Engineer: A lysine sits between a phenylalanine and a glycine in a loop of our target, small ribosomal subunit protein uS11 from Candidatus Hepatoplasma crinochetorum. What surrounds it?

The target sequence is MAQAKKVTKRKKVKKNIPSAIANIHSTFNNTIITITDAKGDTICWSSAGAIGFKGAKKSTPYAAQLVAQAVTKSAIDNGVKTISIRIKGVGPGKDSALRQFQASNIEVSDIKNVTPIPHNGVKKPKKFRRR

The starting antibody Fv is VH: QVQLVQSGAEVKKPGSSVKVSCKASGYNFNFKATHWVRQAPGQGLEWIGYIVPIISHTEYNQKFKDKATITADESTNTAYMELSSLRSEDTAVYYCARQDEAFDYWGQGTLVTVSS VL: DIQMTQSPSTLSASVGDRVTITCSASSSISELHWYQQKPGKAPKLLIYTVSNLESGVPARFSGSGSGTEFTLTISSLQPDDFATYYCHQDDEEPWTFGQGTKVEVK

Analyst: That is Lys54, with Lys57 nearby and a helical face running from Tyr62 to Ser74. Numbering is sequential along each chain; H: and L: mark the antibody's heavy and light chains, and unprefixed residues are the target's. All structures and binding effects here are computed and would need experimental confirmation.

Engineer: Compared with the start, our first parent, do H:Phe31→Leu, H:Ile55→Pro and L:Glu54→Ser improve binding?

Analyst: No, predicted binding declines, so the parent stays. In CDR-H1, H:Phe31 lies against Ser46, Ala70 and Ser74, whereas leucine reaches only Ala70. In CDR-H2, proline keeps Leu66 and Gln69 but loses Ala70. Neighbouring H:Ile54 also loses Ser74 and its backbone hydrogen bond to Lys73. L:54 has no lasting contact either way, so thinner packing on the helix is the likely cost.

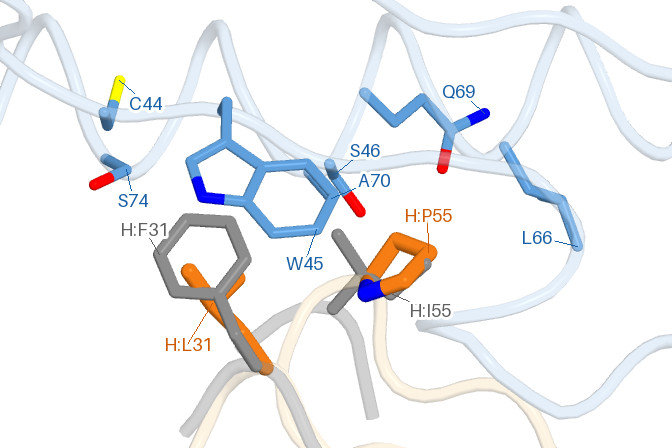
H:Phe31→Leu and H:Ile55→Pro near Ser46, Leu66, Ala70 and Ser74, with old side chains gray, new ones orange and target residues blue. Only one of the repeated predictions is pictured each time, with dashes for its possible hydrogen bonds; the text counts only contacts that most of the models share.

Engineer: In which direction do H:Glu101→Asp, H:Tyr105→His and L:Glu31→Leu push binding?

Analyst: Nowhere; the prediction stays about level, and we keep the parent. Aspartate preserves the charge and the backbone hydrogen bond from CDR-H3 to Lys54. L:Leu31 rests against Lys54, which the glutamate only grazed, and H:105 stays out of steady contact.

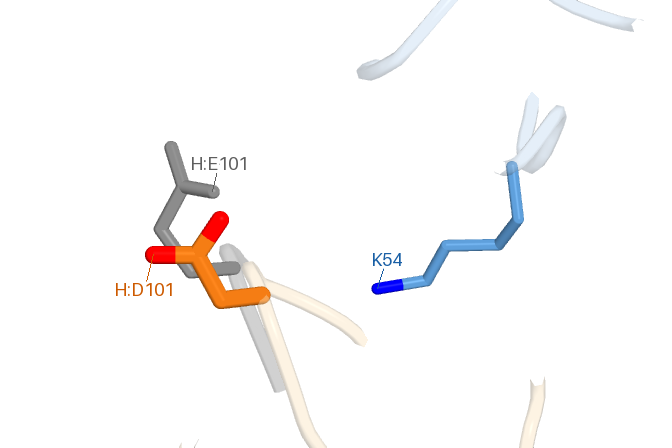
H:Glu101→Asp beside Lys54.

Engineer: Are H:Ile54→Leu, H:Glu59→Leu and L:Asp90→Phe bad news for binding?

Analyst: Yes, the prediction is far worse, with no reliable pose, so they are dropped. In the parent, H:Ile54 covers Ala70, Lys73 and Ser74, L:Asp90 forms a salt bridge with Lys54, and H:Glu59 has no steady partner. Reshaping the helix contact or putting a bulky ring beside Lys54 could each be responsible.

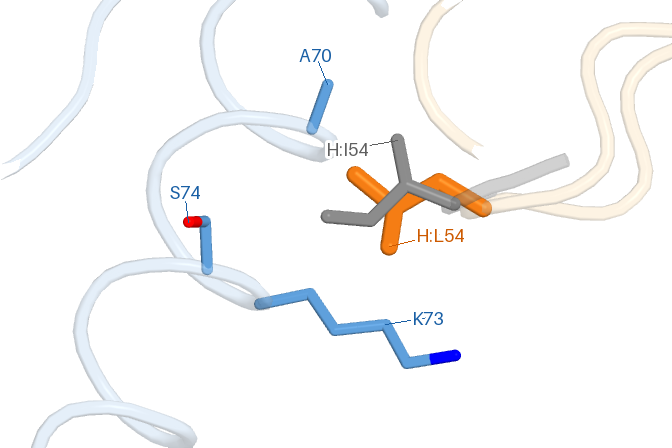
H:Ile54→Leu beside Ala70, Lys73 and Ser74.

Engineer: Gain, loss or neutral for H:Lys32→Ile, H:Ala33→Asn and H:Tyr105→Phe?

Analyst: A large predicted loss, with no dependable pose; the parent stands. H:Lys32 sits near the like-charged Arg129, and H:Tyr105 makes no steady contact. H:Ala33 just brushes Ala50 and Gly52, so asparagine might crowd that spot, but the old contacts don't establish a cause.

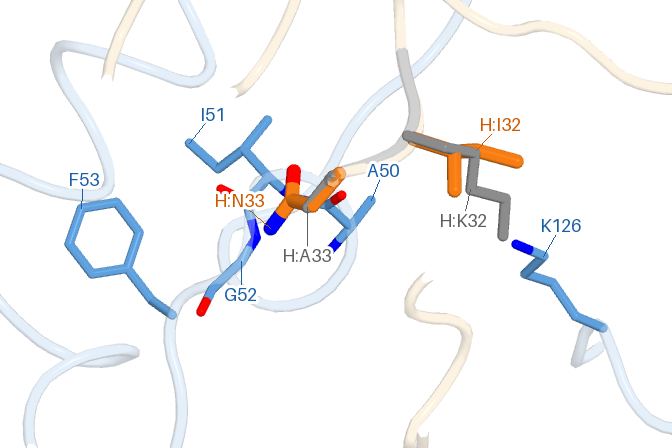
H:Ala33→Asn and H:Lys32→Ile overlaid on the parent's pose, near Ala50, Ile51 and Gly52.

Engineer: Rate H:Lys32→Arg, H:Asp100→Tyr and H:Glu101→Gly: helps, hurts or neutral?

Analyst: The set hurts badly in the prediction, leaves the pose uncertain and is discarded. Arginine keeps the positive charge near Arg129. CDR-H3 gives up two acids by Lys54: H:Asp100 skimmed it and H:Glu101 made a backbone hydrogen bond to it. Losing negative charge while adding a flexible glycine may unsettle that loop.

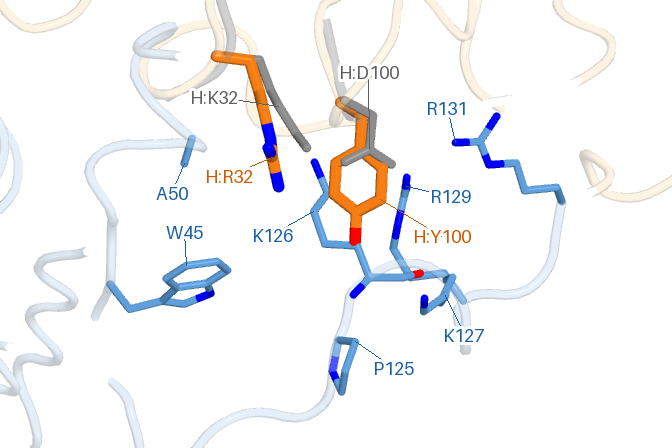
H:Asp100→Tyr and H:Lys32→Arg overlaid on the parent's pose, with Trp45, Ala50, Lys126 and Arg129.

Engineer: Do H:Tyr50→Lys, H:His57→Tyr and L:Tyr48→Phe improve on the parent?

Analyst: Yes, predicted binding improves, and this becomes the parent. H:His57 touched only Leu66; the larger tyrosine spans Phe53, Tyr62 and Leu66, a patch suited to an aromatic ring. H:Lys50 hydrogen-bonds to the Gly52 backbone, where tyrosine merely packed, and framework L:48 has no steady contact. H:Gln99 also bonds to Gly52 and H:Glu101 gains a salt bridge to Lys54, though H:Ile54 loses its bond to Lys73. No single substitution can claim the gain.

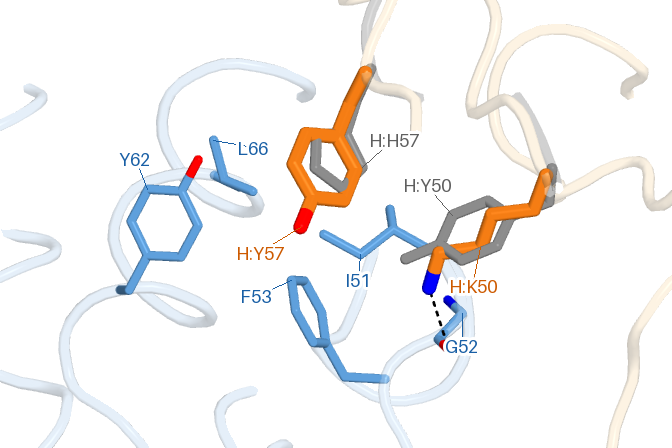
H:His57→Tyr and H:Tyr50→Lys near Gly52, Phe53, Tyr62 and Leu66, with the old binder overlaid on the new pose.

Engineer: Which way do H:Lys32→Arg, H:Gln99→Ile and L:Phe48→Tyr move binding?

Analyst: Downward in the prediction, so the parent is unchanged. Isoleucine cannot make glutamine's hydrogen bond to Gly52 and only grazes Gly52 and Lys54. Salt bridges from H:Glu101 and L:Glu31 to Lys54 disappear, although H:Asp100 gains a backbone bond to it. H:32 still just brushes Ala50, and L:48 stays clear. Polar contacts seem to be lost with little packing in return.

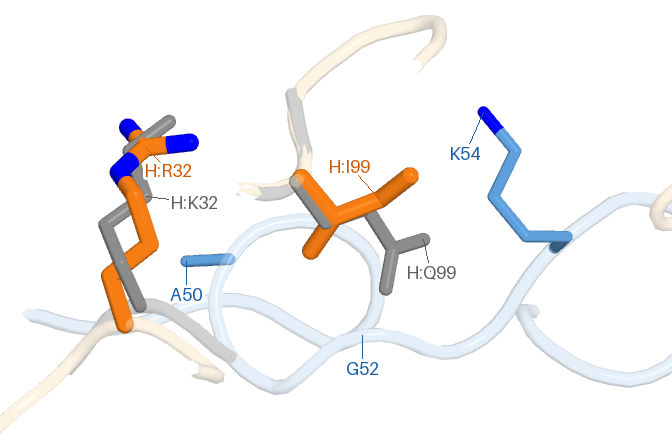
H:Gln99→Ile and H:Lys32→Arg near Ala50, Gly52 and Lys54, with the old binder overlaid on the new pose.

Engineer: Is combining H:Lys32→Arg, H:Lys50→Tyr and H:Gln99→Ile bad news?

Analyst: No, it is predicted good news, and all three enter the parent. H:Tyr50 trades lysine's Gly52 bond for packing on Phe53 and a hydrogen bond to Lys57. H:Ile99 now sits firmly against Gly52 and Lys54, while H:Arg32 grazes Ala50 and Ile51. H:Ala33 pairs backbone to backbone with Ile51, and Lys57 gains a hydrogen bond from H:Tyr57 and a salt bridge from H:Glu59. That apparently outweighs the salt bridges Lys54 loses to H:Glu101, L:Glu31 and L:Asp90. Two of these substitutions were in the previous trial, so their value seems to depend on context, probably H:50, though L:48 differs too.

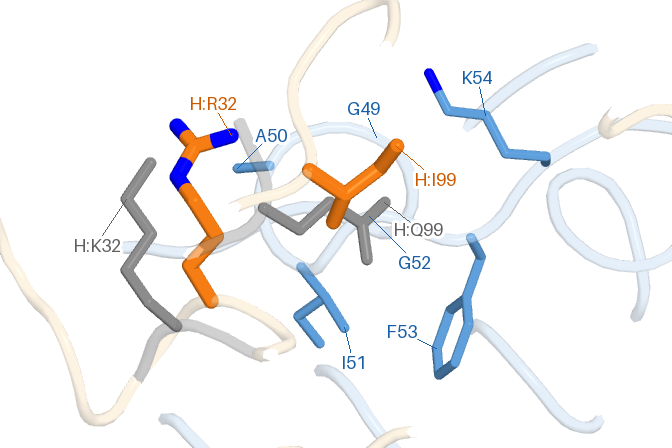
H:Gln99→Ile and H:Lys32→Arg beside Ala50, Ile51, Gly52 and Lys54.

Engineer: How would you label H:Phe31→Tyr, H:Asp100→Gln and L:Trp95→Ser: gain, loss or neutral?

Analyst: A heavy predicted loss, without a trustworthy pose, so we keep the parent. H:Phe31 nestles among Ser46, Ala70, Val71 and Ser74, where a hydroxyl may not fit. H:Asp100 makes a backbone bond to Lys54, and L:Trp95 packs against that lysine with a broad ring that serine cannot replace. Any of the three could matter.

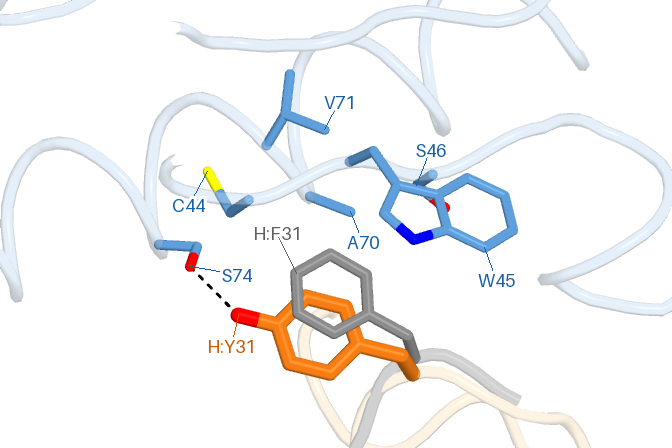
H:Phe31→Tyr among Ser46, Ala70, Val71 and Ser74.

Engineer: Does H:Ile55→Gln alone help, hurt or do nothing?

Analyst: It is predicted to hurt greatly and is set aside. Isoleucine covers Leu66, Gln69 and Ala70; glutamine keeps only Leu66. The pose shifts, with H:Phe31 leaving Ser46, Val71 and Ser74 for Gln69 and Lys73, and H:Arg32 bonding to the Ala50 backbone. This lone substitution suggests that a branched, nonpolar side chain here seats the antibody on the helix.

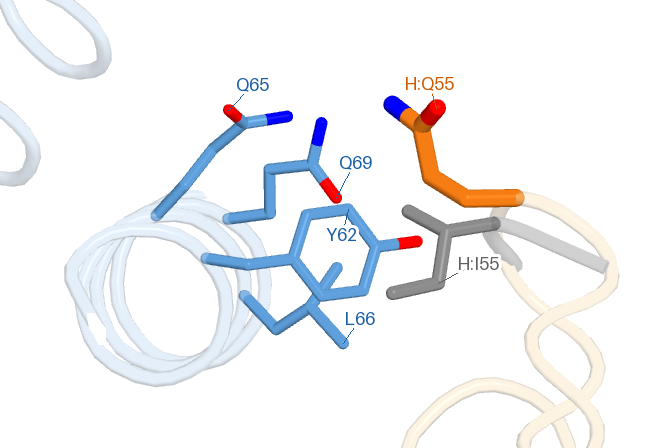
H:Ile55→Gln near Tyr62, Leu66 and Gln69, with the old binder overlaid on the new pose.

Engineer: Is binding improved by H:Arg32→Lys, H:Tyr57→His and H:Ile99→Leu?

Analyst: No, predicted binding falls sharply, and the parent remains. Histidine keeps Tyr62 and Leu66 but loses Phe53 and the Lys57 bond. Leucine preserves the Gly52 and Lys54 packing, and H:Lys32 grazes only Ala50. The pose moves: H:Tyr50 loses Phe53 and Lys57, and H:Ala33 loses Ile51, although L:Asp90 regains its salt bridge. The paired tyrosines may support each other, but this trial doesn't isolate that.

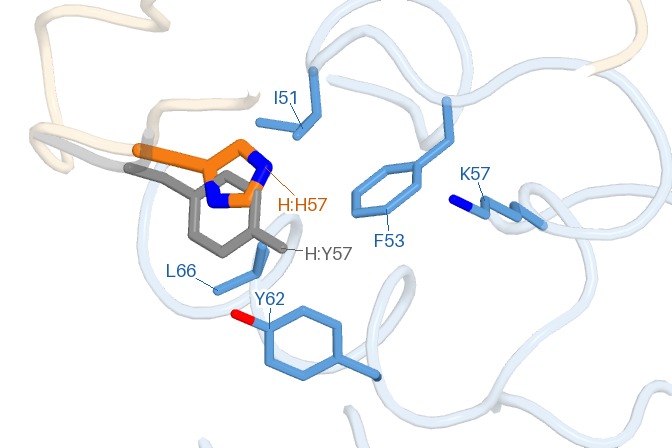
H:Tyr57→His near Phe53, Lys57, Tyr62 and Leu66.

Engineer: Where do H:Ile54→Val, L:Asp90→Met and L:Glu93→Asp send binding?

Analyst: Steeply downward in the prediction, with no credible pose, so none is kept. Valine offers less surface to Ala70, Lys73 and Ser74. In CDR-L3, aspartate may be too short for H-bonding range in the salt bridge L:Glu93 makes with Lys57, and methionine lengthens a side chain already against Lys54. These remain possibilities only.

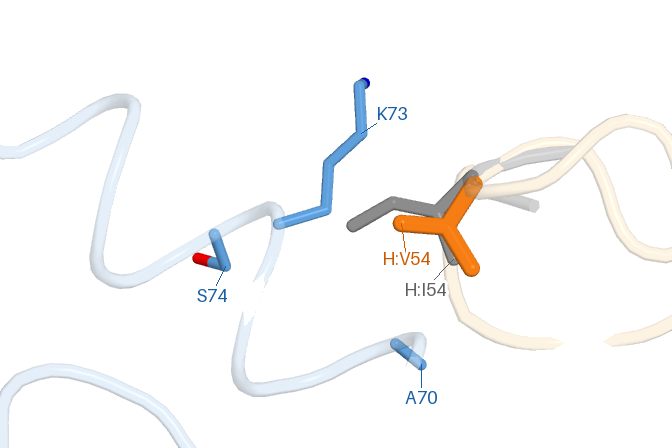
H:Ile54→Val overlaid on the parent's pose, beside Ala70, Lys73 and Ser74.

Engineer: Is H:Glu101→Gln bad news?

Analyst: Yes, predicted binding weakens, so glutamate stays. The backbone bond to Lys54 survives and L:Asp90 gains a salt bridge there, but H:Ile99 loses Gly52. Since glutamine is similar in size but neutral, general attraction to this lysine-rich target may matter even without a direct salt bridge.

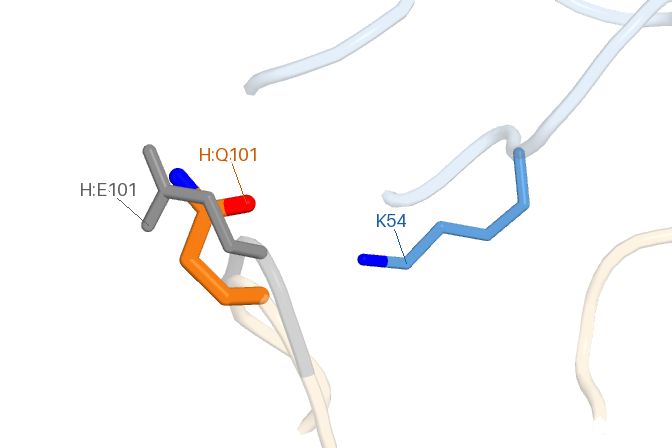
H:Glu101→Gln beside Lys54.

Engineer: Is L:Asp90→Thr a gain, a loss or neutral?

Analyst: A predicted gain, making it the new parent. Both residues pack against Lys54, and the parent's aspartate had no salt bridge to give up. L:Glu31 now hydrogen-bonds to the Gly55 backbone and L:Asp91 pairs backbone to backbone with Ala56, while H:Glu101 loses its Lys54 bond. A small, neutral residue may let the light chain settle closer.

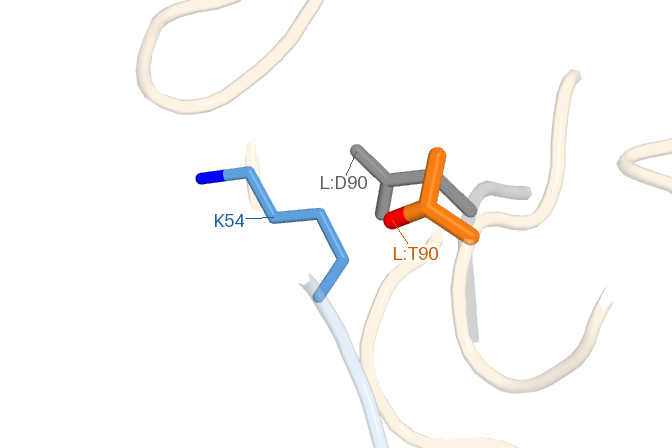
L:Asp90→Thr beside Lys54.

Engineer: What is your rating of H:Tyr50→Met, H:Ile54→His and L:Glu31→Phe?

Analyst: Together they hurt severely in the prediction, and no pose is convincing. Methionine lacks the ring that meets Phe53 and the hydroxyl for Lys57. Histidine puts a polar ring where isoleucine fits the helix, and phenylalanine's side chain cannot bond to Gly55 as glutamate does. The parent stays.

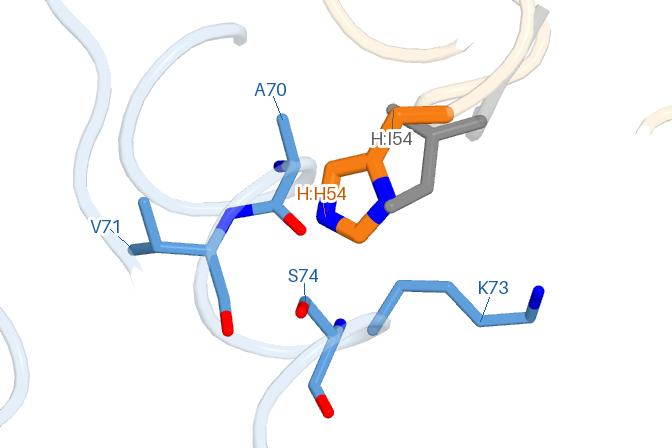
H:Ile54→His overlaid on the parent's pose, near Ala70, Val71, Lys73 and Ser74.

Engineer: Which design comes out best?

Analyst: The one carrying H:Lys32→Arg, H:His57→Tyr, H:Gln99→Ile, L:Tyr48→Phe and L:Asp90→Thr, with H:50 back at tyrosine. It is predicted to bind far better than the start, through a confidently modelled interface.

Its sequence is VH: QVQLVQSGAEVKKPGSSVKVSCKASGYNFNFRATHWVRQAPGQGLEWIGYIVPIISYTEYNQKFKDKATITADESTNTAYMELSSLRSEDTAVYYCARIDEAFDYWGQGTLVTVSS VL: DIQMTQSPSTLSASVGDRVTITCSASSSISELHWYQQKPGKAPKLLIFTVSNLESGVPARFSGSGSGTEFTLTISSLQPDDFATYYCHQTDEEPWTFGQGTKVEVK

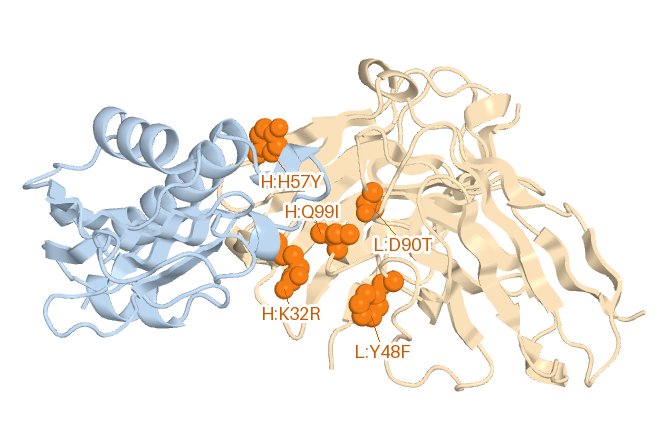
The final complex, with the target pale blue, the binder pale orange and side chains differing from the start as orange spheres.

Engineer: What does this target want from a binder?

Analyst: The predictions favor nonpolar coverage from Leu66 to Ser74 by H:Phe31, H:Ile54 and H:Ile55, with H:Val52 on Ile51. They favor tyrosines at H:50 and H:57, whose rings meet Phe53 and whose hydroxyls can bond to Lys57. Acids at H:59 and L:93 pair with Lys57, and H:Glu74 with Lys73.

Lys54 is best served by packing from H:Ile99, L:Trp95 and a small, neutral L:Thr90, with an acid kept at H:101. Backbone bonds from H:Ala33, H:Asp100 and L:Asp91 hold the stretch from Ile51 to Ala56, helped by L:Glu31.

The clearest things to avoid are glutamine at H:55 and a neutral amide at H:101. Replacing H:Phe31 or H:Ile54, or enlarging L:90, also looks risky, though those changes only came in combinations. Extra salt bridges to Lys54 don't guarantee better predicted binding.